# Side-chain replacements in a minibinder against a DUF5615 domain-containing protein

## The starting interface

The starting design is a 92-residue minibinder that lays its third strand alongside a strand of its target, a DUF5615 domain-containing protein from Gammaproteobacteria. All structures here are computer models, and every effect on binding is predicted from them rather than measured.

Target sequence: MRFLLDANMPRSATDLLARAGHDAVHVASTLLKDAADDRIADHARFESRAIITRDLDFADVRRYPPDDSAGFLVLRVPDSWIATEINDLLARFLRMGDLVERIPGHLVILDPRQVRFRPALEMEPKADD

Starting binder sequence: SVPKELEKFINKLFSDVRGHKFSPLDEKSIKFAEKLKERLIKFLKEKGEKEFKVKVARNKKEDGALINIWYKVNGKSEFFILMFTKDHDKYQ

Backbone model:
């Protein structure tokens, strides 16, 4: 998948996504490094990149509707978290079946205890062996 | 609102299981997760919710149980995955 990482994400998360086979770009490596949230969202839509961010403003579906977008992955974590904690959470999400591939068209909220999809996914998960 | 009350109830579920060790290979852990599912179903019914589905699933990769919730209110749907895994106590 293709991702755009907001400034509040660690640069090392870009490397984590690349090692998992994804095309990830951090805003700090682009002309967007100081851009407002709306410009980041517009660029992500134009480039068909899912946004990964810790900014809950992106979880406002009236301002950032997920339909017809590559989607939004919003990490709801304490501000005190450092890169290793953030990367550990993201790595756990990447291992949860095919959930990362279901981000397009959805707002996905991730925290240490739960994952939420708006709108919903189908509810028939495969049983593990 | 019901979404806020559900979030508080979920936080209580995780608080109540603090220190419990979940494993997908342990039948007691799956039965325990089924009891948590029944508590969640009871809560949703008591709040008058009619459009929901709740299922327990295994997560072999994270050594634990998942509780999957499909929930619909006011024409808007959400899907929740509650992660009752070996690391469920790692974060508050």

Binder residues S77, F79, I81 and M83 form backbone hydrogen bonds with target A120, F117, V115 and R113, respectively. The binder's F79, I81 and M83 also meet a largely hydrophobic target surface that includes M96, L99, V115, F117, L121 and M123.

Charged pairs surround this strand. Binder E78 forms a salt bridge with target R118, binder E7 with target R76 and R116, binder E62 with target R95, and binder K55 with target E124. Near the binder's C terminus, Y91 rests against target W81 and P112. Each variant is made from the best design so far, called the incumbent, and is compared with it.

## The paired strand and its flanks

The E78->R variant underperforms in silico. The original glutamate lies against target R118 and pairs with its charge, whereas arginine brings a second positive charge close to it. Neighbouring binder S77 also loses its hydrogen bonds and packing with target A120, which suggests that repulsion loosens this end of the strand pairing. The starting design remains the incumbent.

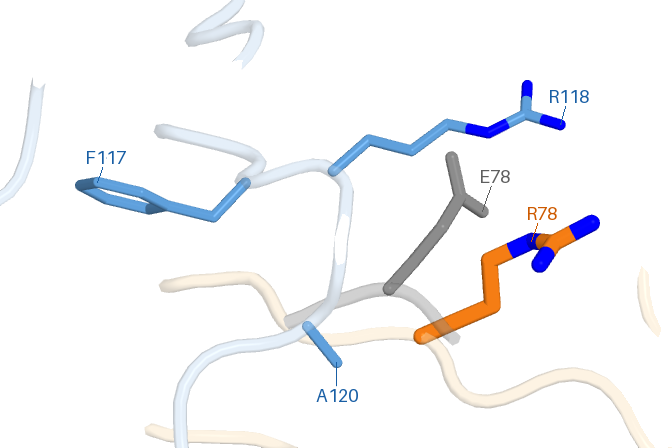
Binder E78->R beside target F117, R118 and A120, with the old side chain in gray, the new one in orange and target residues in blue. Each close-up shows one of several predicted models, with close polar atoms joined by dashes; the description keeps to bonds found in a majority of the models.

Y91->S, in the binder's terminal loop, gives a predicted loss. Serine touches target R113 but gives up the tyrosine's contacts with target W81 and P112. Tryptophan and proline both offer broad surfaces to an aromatic ring, and a small polar side chain probably cannot cover them. Y91 is retained.

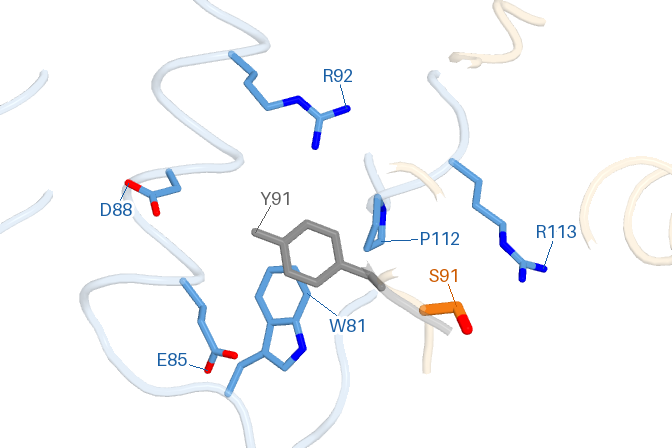
Binder Y91->S, with target residues including W81, P112 and R113.

With K55->R in the binder's first strand, the modelled interaction is essentially unchanged. Arginine preserves the salt bridge to target E124, while its packing shifts from target M123 to E124 itself. Either long, positive side chain appears to serve here, and the incumbent keeps its lysine.

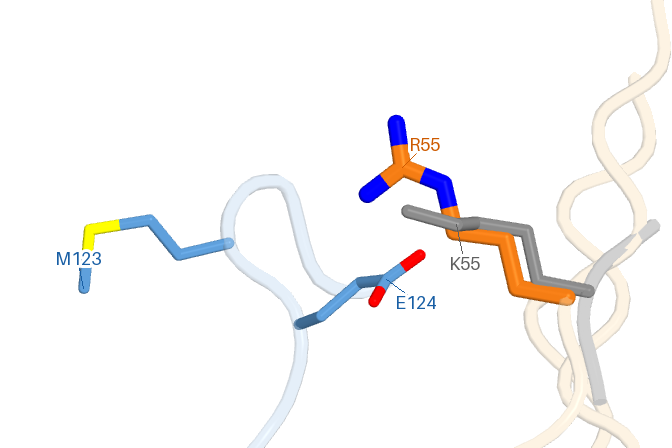
Binder K55->R next to target M123 and E124.

The modelled interaction gets weaker with S77->I. Serine sits closely against target A120 and hydrogen-bonds to its backbone, but isoleucine only grazes that residue and the bonds disappear. Further along the strand, binder I81 loses contact with target M96. A bulky, branched side chain may keep the backbones from approaching properly, and the replacement is dropped.

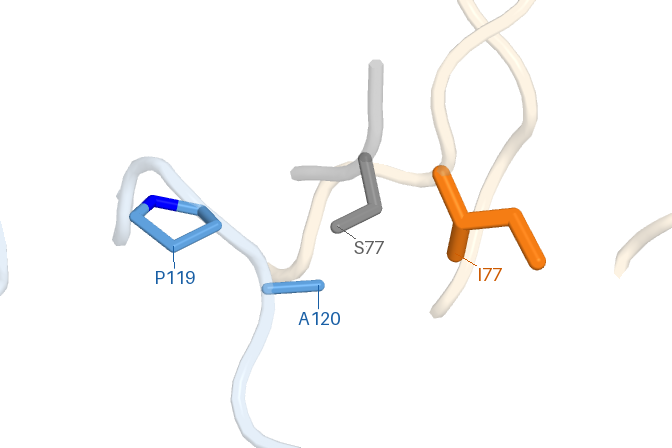
Binder S77->I at target loop residues P119 and A120.

Combining N68->L in the second strand with M83->W in the third brings neither a predicted gain nor a loss. Leucine makes only marginal contact with target M123, against which the asparagine rests. Tryptophan keeps the backbone bond to target R113 and newly reaches target L89, R92 and L110, but leaves target Q114, while binder I81 parts from target M96. The two replacements could each be neutral or could cancel, and neither is carried forward.

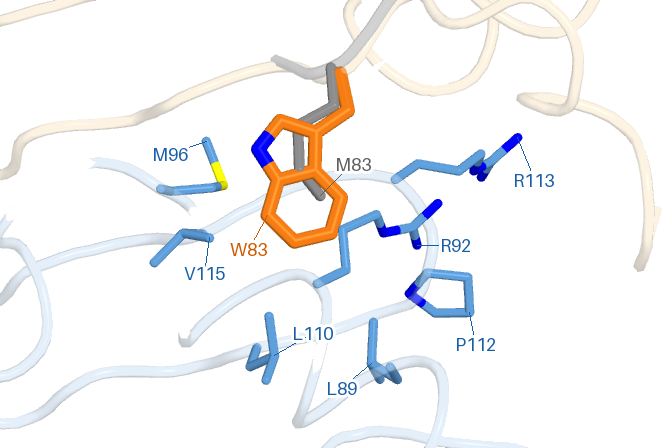
Binder M83->W among target residues including L89, R92, M96, L110 and V115.

E78->Y underperforms the incumbent in silico. Tyrosine exchanges the salt bridge with target R118 for a glancing contact with target A120, and binder S77 again loses its hold on that alanine. New contacts elsewhere, from binder E62 to target R92 and binder L66 to target M96, do not compensate. Because a neutral residue also does worse here, the negative charge itself seems to matter.

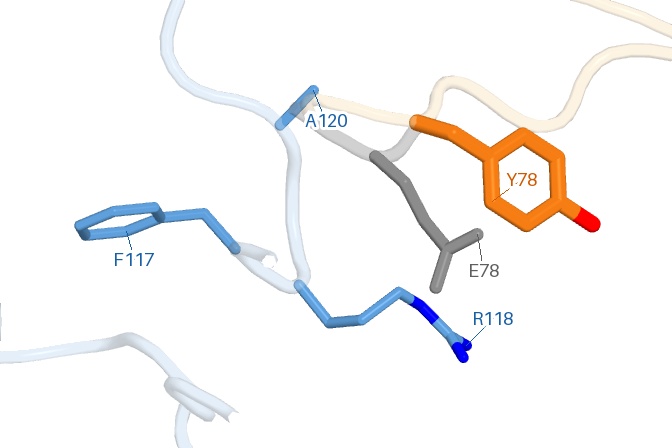
Binder E78->Y near target F117, R118 and A120.

A predicted loss follows from K55->L. Leucine still lies against target M123 and adds target P125, but cannot form the salt bridge to target E124. Binder S77 also loses its hydrogen bonds to target A120, and binder E7 its bridge to target R116. Taken with the tolerated arginine, this suggests that a positive charge is worth more here than added hydrophobic contact. K55 stays.

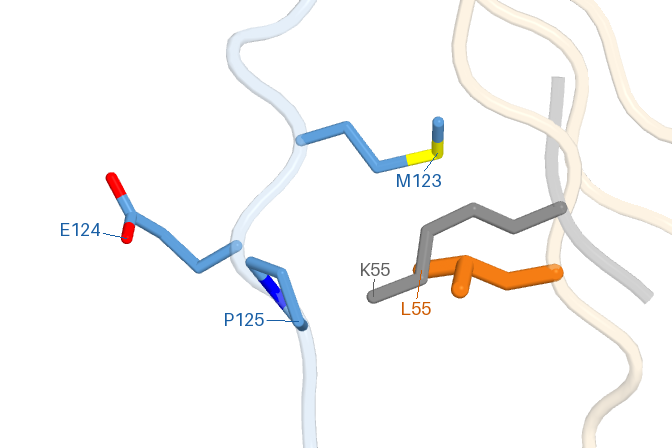
Binder K55->L alongside target M123, E124 and P125.

K53->G, in the same binder strand, weakens the modelled interaction. Direct contact is sparse in both cases: lysine brushes target M123, and glycine brushes target M123 and K126. Elsewhere, contacts form with target R95, M96 and V115, while the hydrogen bonds from binder S77 to target A120 and the bridge from binder E7 to target R76 are lost. Glycine may make the strand more flexible and so alter how the sheet sits. The incumbent is unchanged.

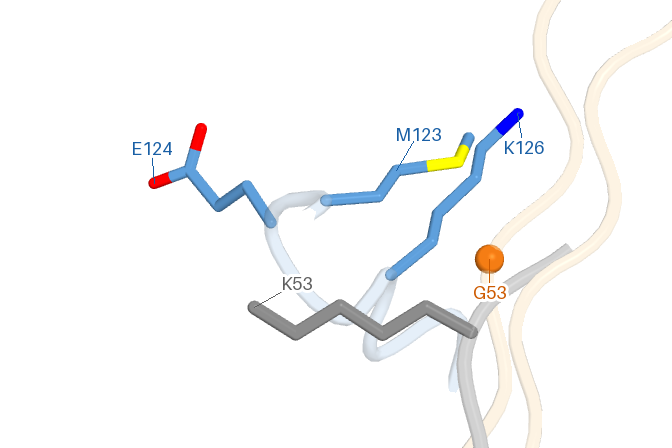
Binder K53->G with target M123, E124 and K126.

The loop replacement K90->N also gives a predicted loss and is set aside. Lysine has only a faint contact with target D88, and asparagine has no persistent partner on the target. Losing a longer-range attraction to the aspartate is one possible cause, but the contacts do little to explain the result.

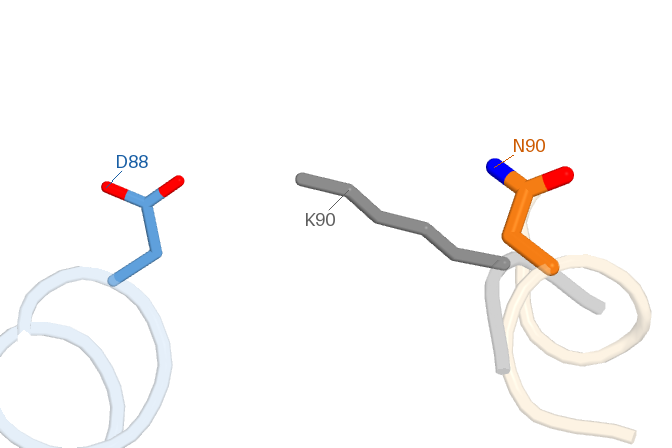
Binder K90->N and target D88.

E7->L, in the binder's first helix, performs about as well as the incumbent in silico. Salt bridges to target R76 and R116 give way to light contacts with target Q114 and R116, and binder I81 trades packing against target M96 for target V115. These bridges appear more dispensable than the one made by binder E78. With no advantage to leucine, E7 remains.

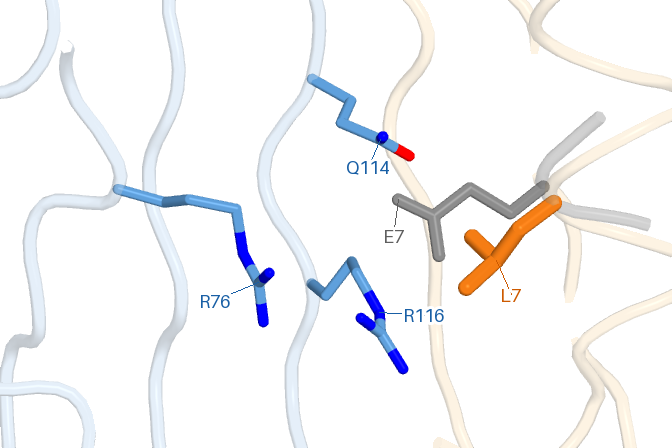
Binder E7->L facing target R76, Q114 and R116.

With S77->V, the modelled interaction gets weaker. Valine, smaller than isoleucine, stays in contact with target A120, yet the hydrogen bonds to that residue are still lost. Added packing elsewhere against target M96, P112 and E124 does not make up the difference. Both branched replacements point to hydrogen bonding as the likely value of serine here, and the starting design is still the incumbent.

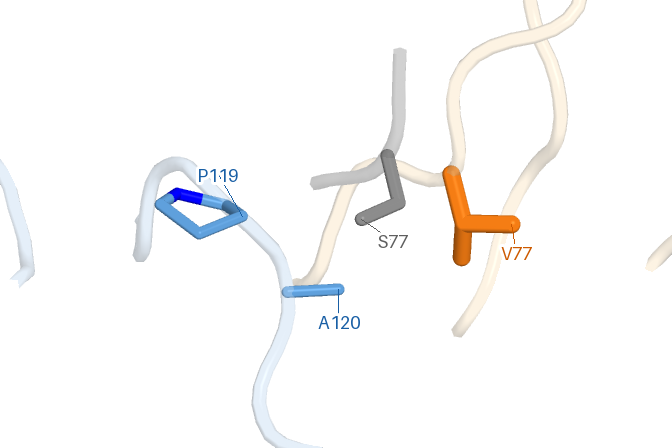
Binder S77->V beside target P119 and A120.

## The two faces of the third strand

The I81->M variant outperforms the starting design in silico and becomes the incumbent. Methionine keeps the backbone bond to target V115 and the contact with target L99, and reaches target P125 in place of M96. Binder N68 now hydrogen-bonds to target E124, and binder W70 settles against the same residue. A longer, unbranched hydrophobic side chain plausibly fits better between the target's helix and its C-terminal loop.

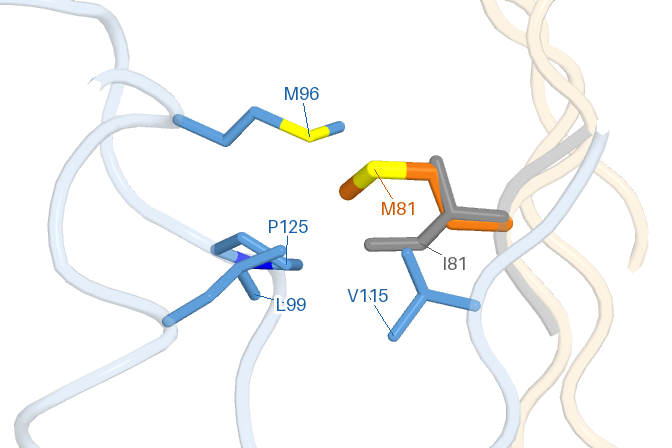
Binder I81->M among target M96, L99, V115 and P125.

On this background, E78->H produces a predicted loss. The incumbent's glutamate forms salt bridges with both target R116 and R118, whereas histidine merely skims target A120. Binder M81 also shifts from target P125 to M96. Histidine is mostly uncharged at neutral pH and, like arginine and tyrosine, presumably cannot complement this basic patch. E78 is kept.

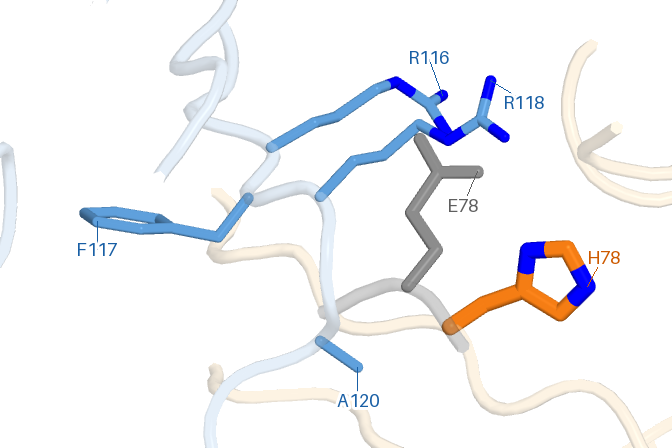
Binder E78->H against target R116, F117, R118 and A120.

M81->H makes the modelled interaction much weaker. Histidine retains the backbone bond to target V115 and touches target M96 and L99, but no longer reaches target P125. Binder K55 and N68 lose their polar links to target E124, and binder E78 its bridge to target R116. Since histidine meets the same target residues as the original isoleucine, the large loss may reflect the cost of placing a polar ring in hydrophobic surroundings. Methionine stays.

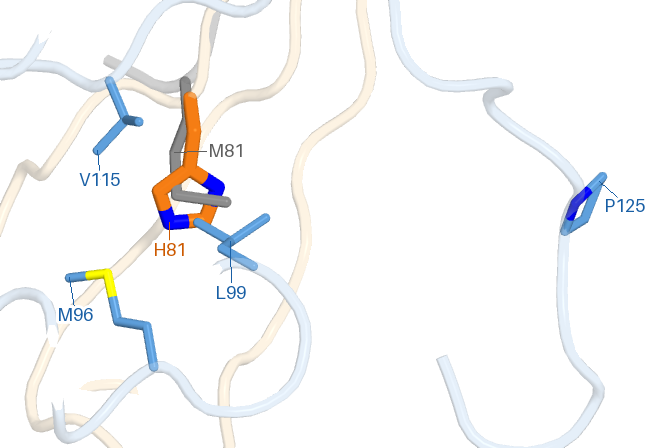
Binder M81->H with target M96, L99, V115 and P125.

F80->I yields a predicted gain and joins M81 in the incumbent. Both side chains lie against target R116, and the only added contact is packing between binder E78 and that same arginine. Isoleucine favors strand conformations and may leave more room for the charged pair, although so small a change in contacts cannot establish the cause.

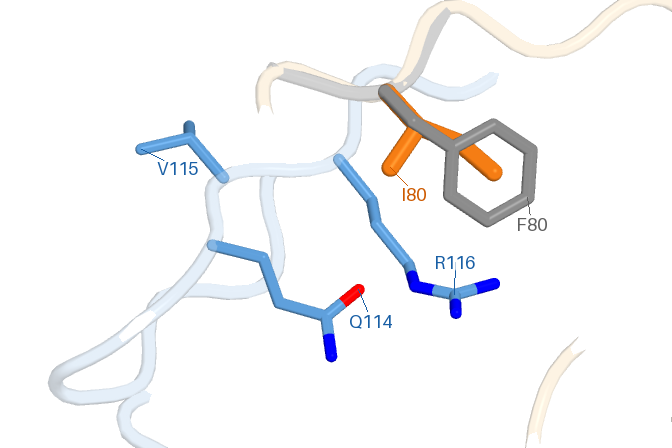
Binder F80->I across from target Q114, V115 and R116.

The variant combining N68->R and E78->D underperforms by a wide margin in silico. Arginine loses the asparagine's hydrogen bond to target E124 and scarcely reaches target D98. Aspartate, shorter than glutamate, still pairs with target R118 but no longer with R116. Binder S77, M81 and L82 also lose packing contacts, although binder I80 gains one with target Q114. Either replacement could be responsible, as neither is tested alone, and both are discarded.

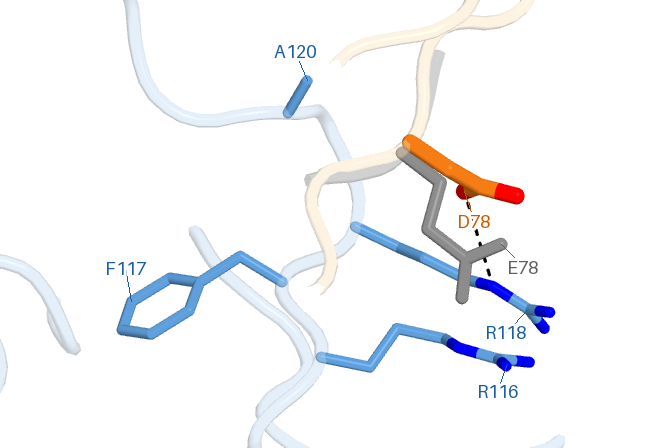
Binder E78->D near target R116, F117, R118 and A120.

## The target helix and the binder scaffold

The modelled interaction gets stronger with G64->M, in the binder's second strand. Glycine has no lasting contact with the target, while methionine extends to R92 and M96 on the target helix. Nearby, binder E62 gains packing against target R95. The flexible hydrophobic side chain probably fills unused space beside the target's methionine and the aliphatic part of its arginine. M64 is carried forward.

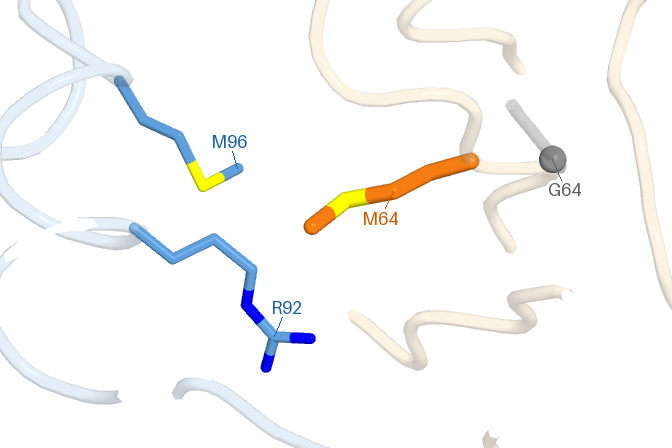
Binder G64->M beside target R92 and M96.

Together, F32->I in the binder's second helix and E49->V in a loop give a predicted gain, and both enter the incumbent. Neither position has a stable contact with the target before or after. Binder W70 gains contact with target A120, while binder N11 loses a hydrogen bond to target R113 and binder K55 and N68 lose contacts with target E124. These shifts do not explain the gain. An effect on the binder's own fold is possible, but cannot be assigned to either replacement.

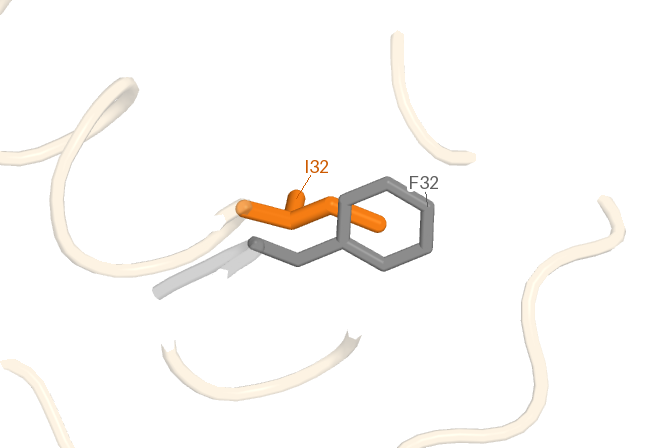
Binder F32->I, with no target residue close enough to be drawn.

M81->F leaves the modelled interaction about as strong as before. Phenylalanine preserves the backbone bond to target V115 and the contact with target L99, and adds packing against target V115, F117 and L121. However, binder F79 loses its packing with target F117, and binder Y91 with target R113. The site seems to accept a larger hydrophobic residue, partly at its neighbour's expense, and the incumbent keeps methionine.

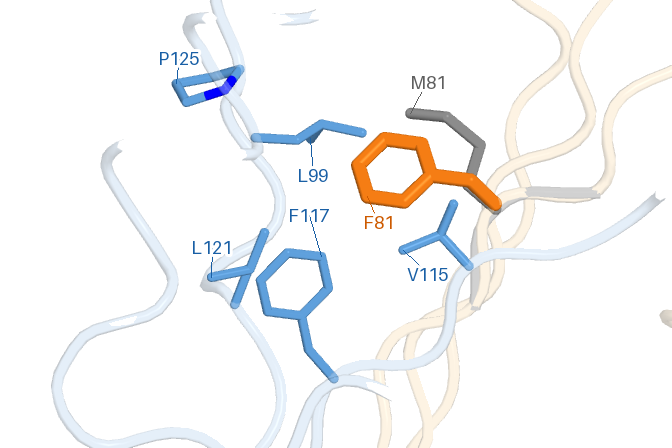
Binder M81->F among target L99, V115, F117, L121 and P125.

## The interface as a whole

The best design of the series carries F32->I, E49->V, G64->M, F80->I and I81->M. It far outperforms the starting design in silico, and its interface is predicted with confidence.

Final binder sequence: SVPKELEKFINKLFSDVRGHKFSPLDEKSIKIAEKLKERLIKFLKEKGVKEFKVKVARNKKEDMALINIWYKVNGKSEFIMLMFTKDHDKYQ

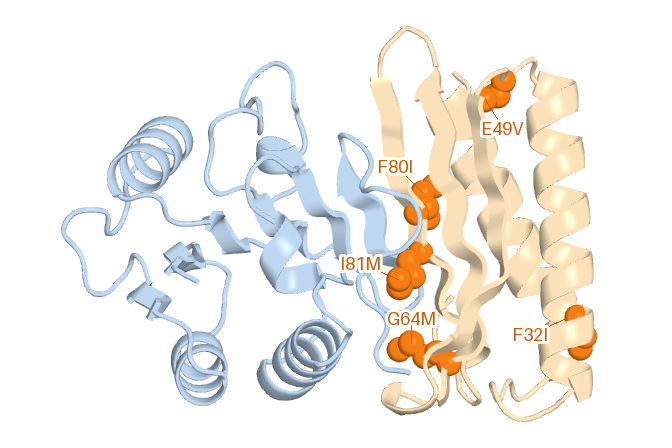
The whole final complex, with the target in pale blue, the binder in pale orange and side chains that differ from the start as orange spheres.

The predictions favor a binder that pairs a strand with the target backbone from R113 to A120, through binder positions 77, 79, 81 and 83. At position 77 they prefer a small, hydrogen-bonding serine to valine or isoleucine. Binder position 81 suits methionine or phenylalanine, flanked by the hydrophobic F79 and M83. Methionine at binder position 64 extends this nonpolar contact along the target helix, and the aromatic Y91 covers target W81 and P112.

On the strand's other face, the predictions favor glutamate at binder position 78, opposite target R116 and R118, with isoleucine rather than phenylalanine beside it at position 80. Lysine or arginine is preferred to leucine at binder position 55, although its salt bridge to target E124 does not persist in the final model. The binder's lysines at 53 and 90 also appear worth keeping.

The binder changes to avoid, on these predictions, are a positive or neutral residue at 78, a polar ring at 81, a branched hydrophobic residue at 77, glycine at 53, a small polar residue at 91, and the combination of arginine at 68 with aspartate at 78.